User: What surface does this minibinder cover on its target, a DUF982 domain-containing protein?

Target: MFLEAVVRTKRFRKPVIIQPGRIDRDRVVASVSDAAEVLLKDWPRPEGKSRRAAIEACLAVIRGEKPPRIARQAFIAAAKEARILLGEEI

Starting binder: SRLARLEERFARKRDRYLALARRVADERMLERVFHIDIELDRKVERFVRRVLRGRRSGRLSAAEEERAERLLERILDRFDEVVDELDARLAAQ

This is the structural model for those sequences.
């Protein structure tokens, strides 16, 4: 189905796990849409340089210009800068 | 089938959306593109999960197929609204 392919083009191959606040449960970021939502609404350091780069990477994926792994890589860098990254493997 | 025709309409609408999104340069408009994309992606993912769950059993029932068609029609209606909004905003610049 075409719609299945649309979902896949924005899914991360492997999720990124973050903990936005010390009392928050872990959040699973598994797609460009998950990443964009967190970057826009729940980001602990909204003026970070890596946050802006991650937003730009997500936009490039939304525009169909870049694969989702580019947004995943930029999101990981932003999560490290904000000190909320828990896991990025397997 | 009717579901297949609705999927084709969605594909054409998505192509138009991508073309418009590539033309956006203004920061307010970029933020609007993000919100549109998040909303539609969430709706499409929910639709795919429900339809795929039915297809693992080998086929959708007539009732399941009708519900899938109604859901996809609602998604298309919303997509039309947001694409028309984006197009109008770009034309006004």
């Amino acid at each position: 189905m075409f719609l299945e392919a649309v979902v896949r083009t924005k899914r991360f191959r492997k999720p990124v796990i973050i903990q936005p606040g010390r009392i928050d449960r872990d959040r699973v970021v598994a797609s460009v849409s998950d990443a964009a939502e967190v970057l826009l609404k729940d980001w602990p350091r909204p003026e970070g340089k890596s946050r802006r780069a991650a937003i730009e990477a997500c936009l490039a994926v939304i525009r169909g210009e870049k694969p989702p792994r580019i947004a995943r890589q930029a999101f990981i860098a932003a999560a490290k800068e904000a000190r909320i990254l828990l896991g990025e493997e397997i | 089938s009717r579901l297949a025709r609705l999927e084709e309409r969605f594909a054409r609408k998505r192509d138009r959306y991508l073309a418009l999104a590539r033309r956006v340069a203004d920061e307010r408009m970029l933020e609007r593109v993000f919100h549109i994309d998040i909303e539609l992606d969430r709706k499409v993912e929910r639709f795919v999960r429900r339809v795929l769950r039915g297809r693992r059993s080998g086929r959708l029932s007539a009732a399941e197929e009708e519900r899938a068609e109604r859901l996809l029609e609602r998604i298309l209606d919303r997509f039309d609204e947001v694409v028309d909004e984006l197009d109008a905003r770009l034309a006004a610049q």

Expert: It covers a mostly helical surface. The target's Met1, Phe2, Leu3 and Val6 form one hydrophobic patch, and its Ala36, Leu40, Ile55, Cys58, Leu59 and Ile62 form another, with polar and charged residues nearby. The 93-residue binder meets them mainly with its first two helices. All structures and outcomes here are computed, and none is confirmed by experiment.

Each substitution is made in the binder and judged against the template, meaning the best design so far.

User: Would Phe34→Leu be worth keeping?

Expert: Yes, predicted binding improves, and this variant becomes the template. On helix 2, phenylalanine lies against the target's Leu40, Ile55, Cys58, Leu59 and Ile62. Leucine trades Ile62 for Ala36, and binder Glu27 now reaches target Arg52. The smaller hydrophobic side chain may let the helix settle more comfortably.

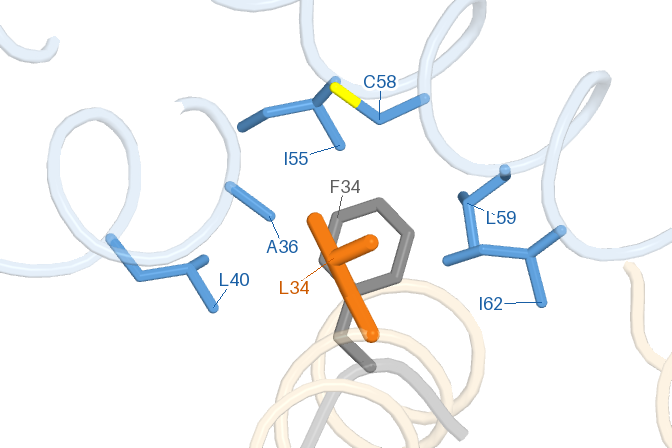
Phe34→Leu, with the old side chain gray, the new one orange, and target Ala36, Leu40, Ile55, Cys58, Leu59 and Ile62 blue. Here and below, any dashes link polar atoms that lie close in one sampled model; only those that persist from model to model count as bonds in the text.

User: Where does Glu7→Leu stand relative to the template?

Expert: Behind it in predicted binding. Glutamate on helix 1 touches target Met1 and Leu3, whereas leucine keeps only Leu3. Binder Val51 also loses target Met1, and binder Leu34 loses target Cys58. A greasier side chain does not necessarily fit hydrophobic neighbours better.

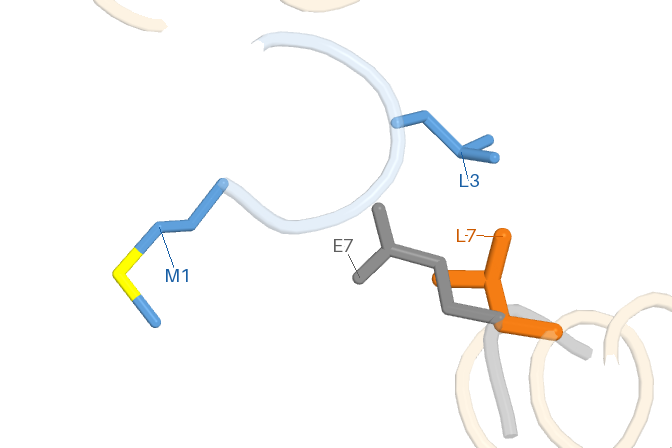
Glu7→Leu beside target Met1 and Leu3.

User: Before I order Ile38→Val, does it hurt binding?

Expert: No, it is predicted to help, and it joins Leu34 in the template. Isoleucine on helix 2 contacts target Ala36 and Glu37. Valine keeps only Ala36, while binder Glu31 gains contact with target Ile55. Trimming the side chain may give the neighbouring turns room to approach.

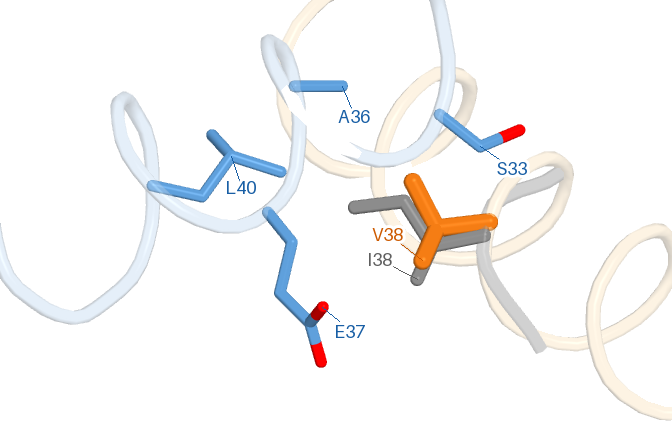
Ile38→Val with target Ser33, Ala36, Glu37 and Leu40.

User: Would you expect Asp37→Tyr to loosen the binder's hold?

Expert: Yes, the modelled hold loosens greatly. Aspartate on helix 2 forms a salt bridge with target Lys10 and rests against target Ile62; tyrosine retains only the latter. Among other losses, binder Val24 gives up its backbone hydrogen bond to target Arg63. A new salt bridge from binder Arg22 to target Glu65 apparently cannot compensate.

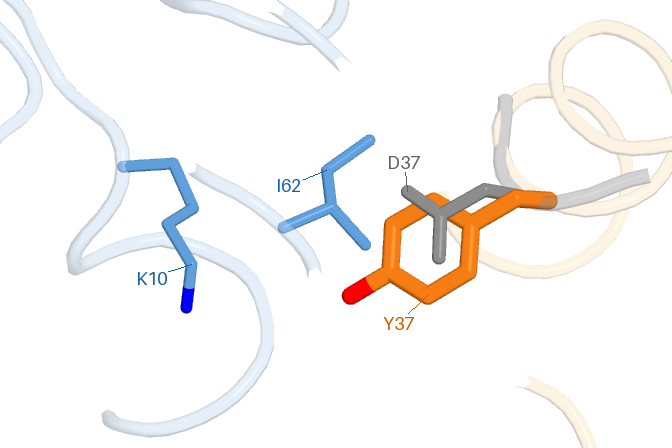
Asp37→Tyr beside target Lys10 and Ile62.

User: Does Asp41→Asn improve recognition of the target?

Expert: No, predicted recognition worsens. One turn along from Asp37, this aspartate also pairs with target Lys10, and it hydrogen-bonds to target Ser33. Asparagine keeps the hydrogen bond but loses the salt bridge. Since the two side chains are similar in shape, the missing charge is the likely cause.

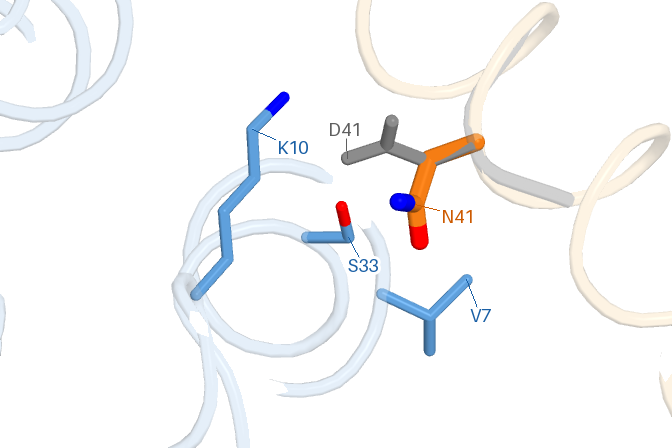
Asp41→Asn with target Val7, Lys10 and Ser33.

User: If Arg22→Asp were adopted, would it be worth keeping?

Expert: No, computed binding declines. Arginine on helix 1 lies against target Arg63 and hydrogen-bonds to its backbone. Aspartate loses both interactions and puts a negative charge near target Glu65, which probably repels it.

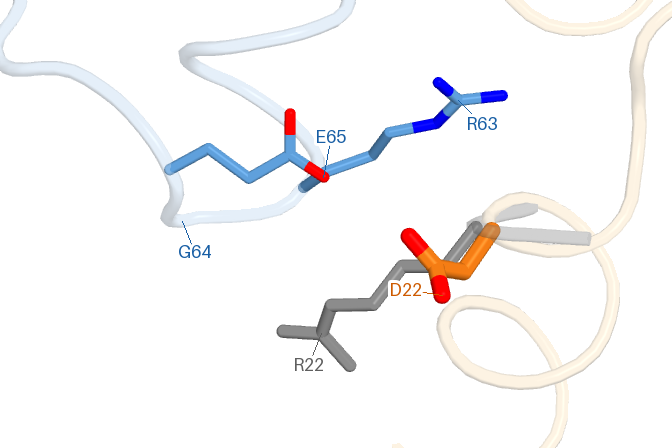
Arg22→Asp near target Arg63, Gly64 and Glu65.

User: How does Ala11→Leu compare with the template?

Expert: It falls behind in the prediction. Alanine on helix 1 sits against target Phe2, but leucine loses that contact and only grazes target Val6. Binder Phe10 and Phe47 also part from target Phe2 and Met1, respectively. There seems to be little room for extra bulk here.

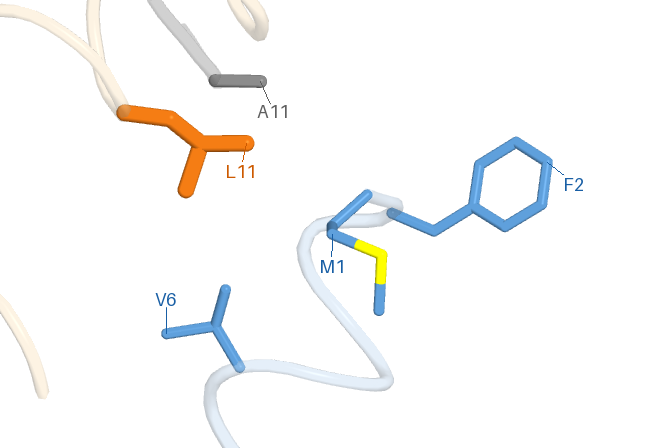
Ala11→Leu with target Met1, Phe2 and Val6.

User: Before Glu31→Ala goes on the order sheet, does it hurt binding?

Expert: Yes, predicted binding suffers badly. Glutamate on helix 2 stretches past target Leu40 and Ile55, touching both, and forms a salt bridge with target Arg51. Alanine merely brushes that leucine. Losing packing and charge pairing together probably explains the large drop.

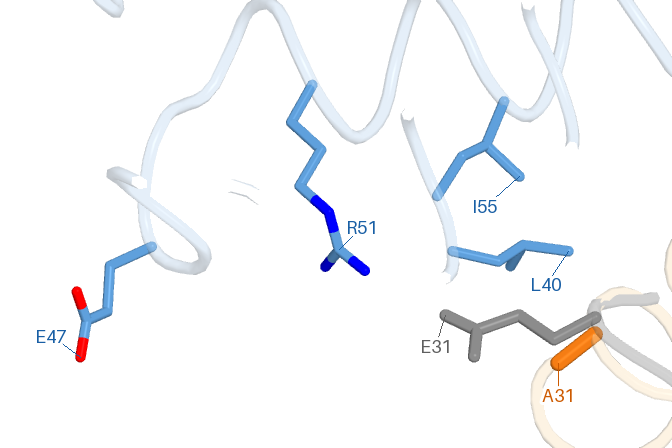
Glu31→Ala with target Leu40, Glu47, Arg51 and Ile55.

User: Would Asp37→Val loosen the hold?

Expert: Yes, it is expected to loosen sharply. Valine still touches target Ile62 but cannot pair with target Lys10. Helix 1 contacts also rearrange: binder Arg14 gains a hydrogen bond to the backbone of target Ile62, while binder Ala21 and Arg22 lose theirs to target Arg63. Valine is much smaller than tyrosine, so bulk alone is unlikely to explain both results.

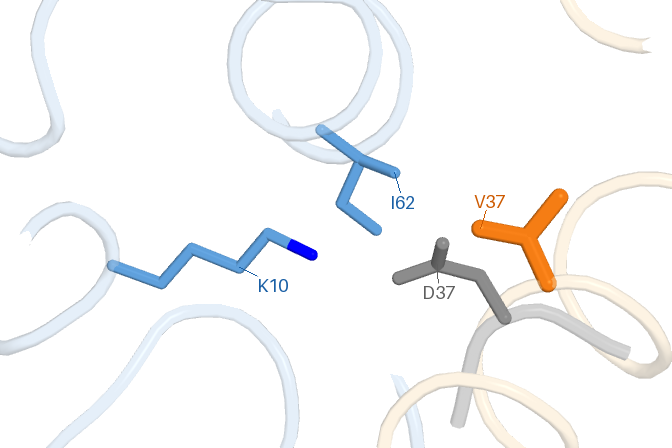
Asp37→Val beside target Lys10 and Ile62.

User: Does Glu7→Ile confer better recognition?

Expert: No, modelled recognition worsens. Like leucine, isoleucine keeps target Leu3 and loses target Met1. Binder Leu18, Val44 and Phe47 also shed contacts. Both variants suggest that glutamate's reach or polarity suits the target's N-terminal end better than a branched hydrophobic side chain does.

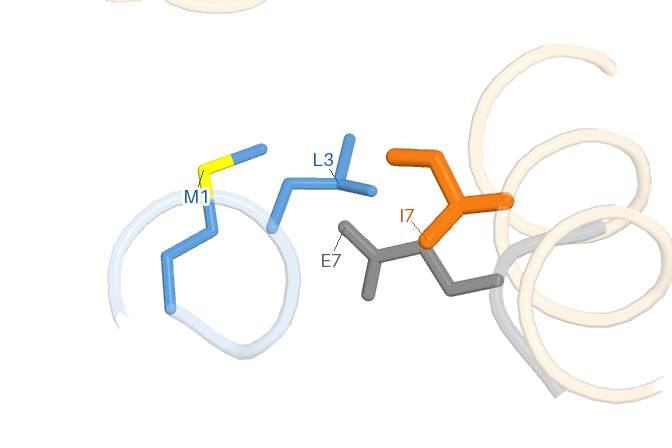
Glu7→Ile beside target Met1 and Leu3.

User: Would Asp41→Arg be worth adopting?

Expert: No, predicted binding declines steeply. Arginine finds hydrogen bonds to the backbone of target Val6, Val7 and Arg8, but gives up target Lys10 and Ser33. Binder Asp37 loses its own bridge to that lysine, and binder Arg22 and Val24 lose their hydrogen bonds to target Arg63. Despite some new contacts elsewhere, a long positive side chain appears more disruptive than neutral asparagine.

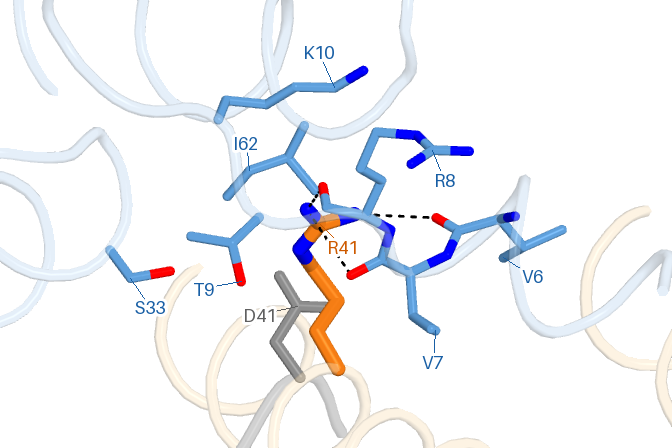
Asp41→Arg with target Val6, Val7, Arg8, Lys10 and Ser33.

User: Where does the binder's Leu40→Phe variant stand?

Expert: Behind the template in computed binding. Neither side chain at this helix 2 position makes a consistent contact with the target. Binder Phe10 and Leu72 actually gain contacts, with target Val6 and Leu3 respectively, so the contacts do not explain the decline.

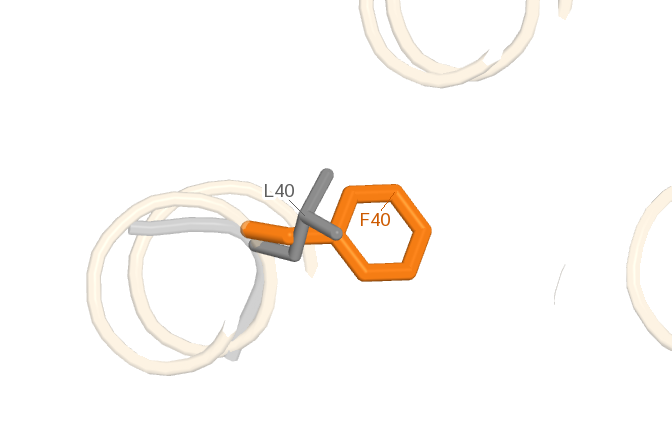
Leu40→Phe in the binder, with no target residue near enough to be drawn.

User: Before I order Val33→Pro, does it harm binding?

Expert: Yes, predicted binding suffers severely. Valine rests against target Leu59, whereas the proline variant cannot be placed reliably on the target at all. Proline lacks the backbone hydrogen that helical bonding needs, so it may distort helix 2, which carries much of the interface.

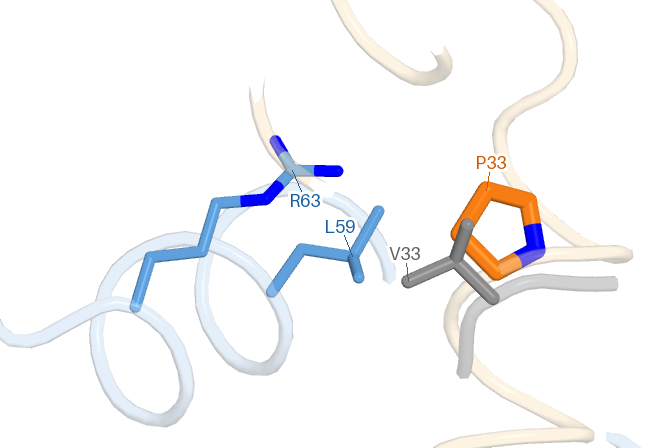
Val33→Pro with target Leu59 and Arg63.

User: Would you expect Ala21→Val to loosen the grip?

Expert: No, the predicted grip tightens, and Val21 joins Leu34 and Val38 in the template. Near the end of helix 1, both residues make the same backbone hydrogen bond to target Arg63. With the contacts unchanged, the reason for the gain is unclear.

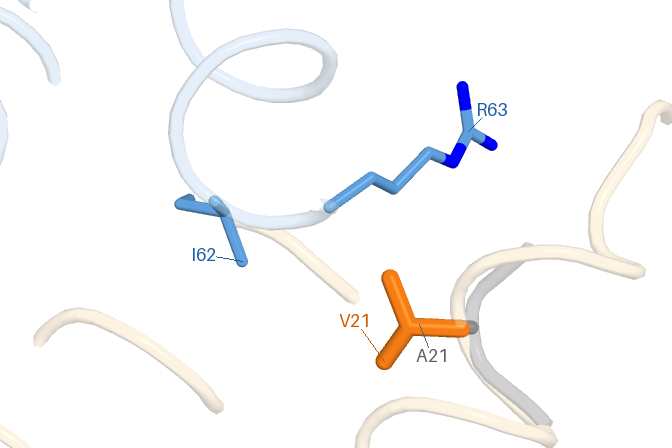
Ala21→Val beside target Ile62 and Arg63.

User: Does Asp37→Tyr improve recognition on this updated template?

Expert: No, predicted recognition is again far worse. Tyrosine keeps target Ile62 and forfeits the salt bridge to target Lys10. As before, binder Arg22 pairs with target Glu65 and binder Val24 loses its bond to target Arg63. Having Val21 does not rescue the substitution.

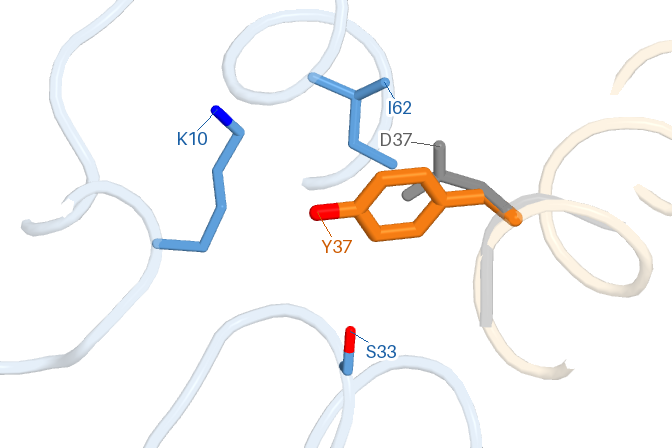
Asp37→Tyr with target Lys10, Ser33 and Ile62.

User: Is Leu30→Ala worth keeping?

Expert: Not especially; computed binding barely changes, so the template keeps leucine. On helix 2, leucine leans on target Leu59, while alanine only skims target Glu56 and Leu59. The contact may be dispensable because binder Val33 and Leu34 also cover that leucine.

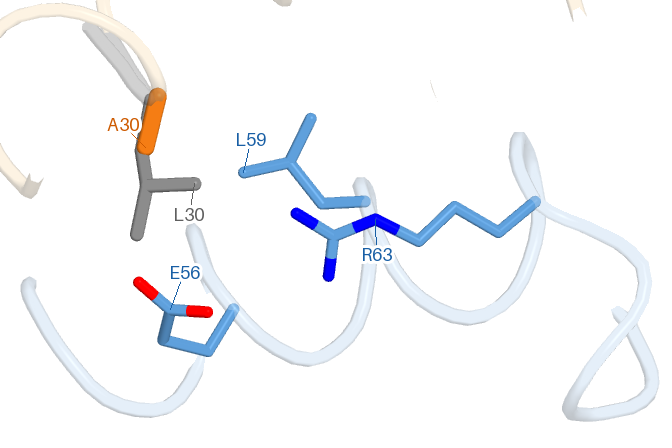
Leu30→Ala with target Glu56, Leu59 and Arg63.

User: Where does Asp37→Leu stand against the template?

Expert: Far behind it in predicted binding. Leucine preserves contact with target Ile62 but not the bridge to target Lys10, and binder Val21 and Val24 lose their backbone bonds to target Arg63. Tyrosine, valine and leucine differ in shape yet all fare poorly, which points to aspartate's charge as what matters.

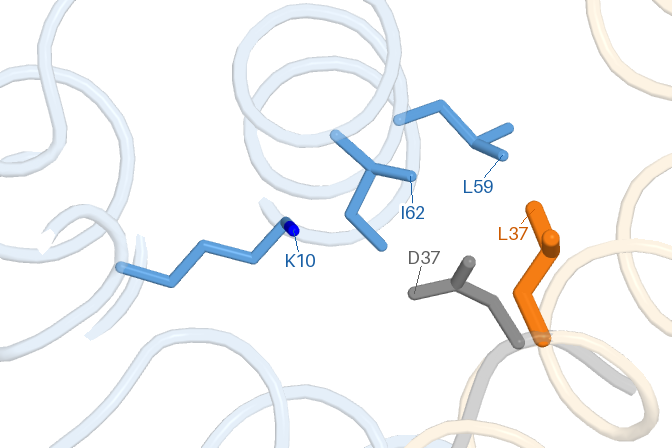
Asp37→Leu with target Lys10, Leu59 and Ile62.

User: Before I put Glu31→Gln on the order sheet, does it hurt binding?

Expert: Yes, modelled binding suffers. Glutamine still touches target Leu40 but loses target Ile55 and the salt bridge to target Arg51. Binder Leu34 and Val38 also lose target Cys58 and Ala36, respectively. The drop is smaller than with alanine, suggesting that length and charge both contribute.

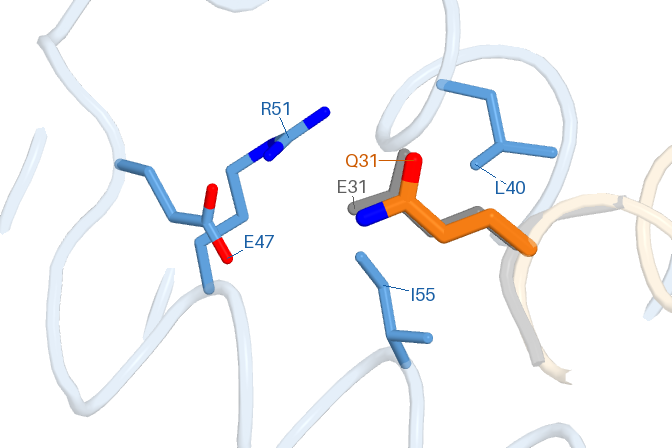
Glu31→Gln with target Leu40, Glu47, Arg51 and Ile55.

User: Which design comes out best overall?

Expert: The one carrying Ala21→Val/Phe34→Leu/Ile38→Val. It is predicted to bind far better than the starting design, and its interface is modelled with confidence.

Final binder: SRLARLEERFARKRDRYLALVRRVADERMLERVLHIDVELDRKVERFVRRVLRGRRSGRLSAAEEERAERLLERILDRFDEVVDELDARLAAQ

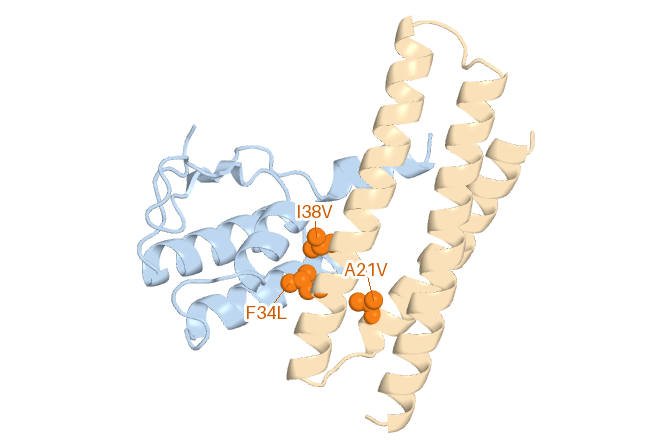
The final complex, with the target pale blue, the binder pale orange, and the side chains of Ala21→Val/Phe34→Leu/Ile38→Val as orange spheres.

User: What does this target want from a binder?

Expert: The predictions favor a helix that combines acidic side chains with modest hydrophobic ones. On the binder, Asp37 and Asp41 pair with target Lys10, and Glu31 pairs with target Arg51; every replacement tried at these positions lowers predicted binding. Among them, leucine at 34 and valine at 38 suit the hydrophobic patch around target Ala36 better than their larger predecessors, while position 30 tolerates alanine.

On helix 1, they favor glutamate at 7 and a small alanine at 11 against the target's N-terminal end, with valine at 21 and arginine at 22 beside target Arg63.

They argue against neutralizing or reversing the acids on helix 2, placing an acid at 22 near target Glu65, or using branched hydrophobic residues at 7. They also disfavor extra bulk at binder positions 11 and 40, and proline at 33 within the main binding helix.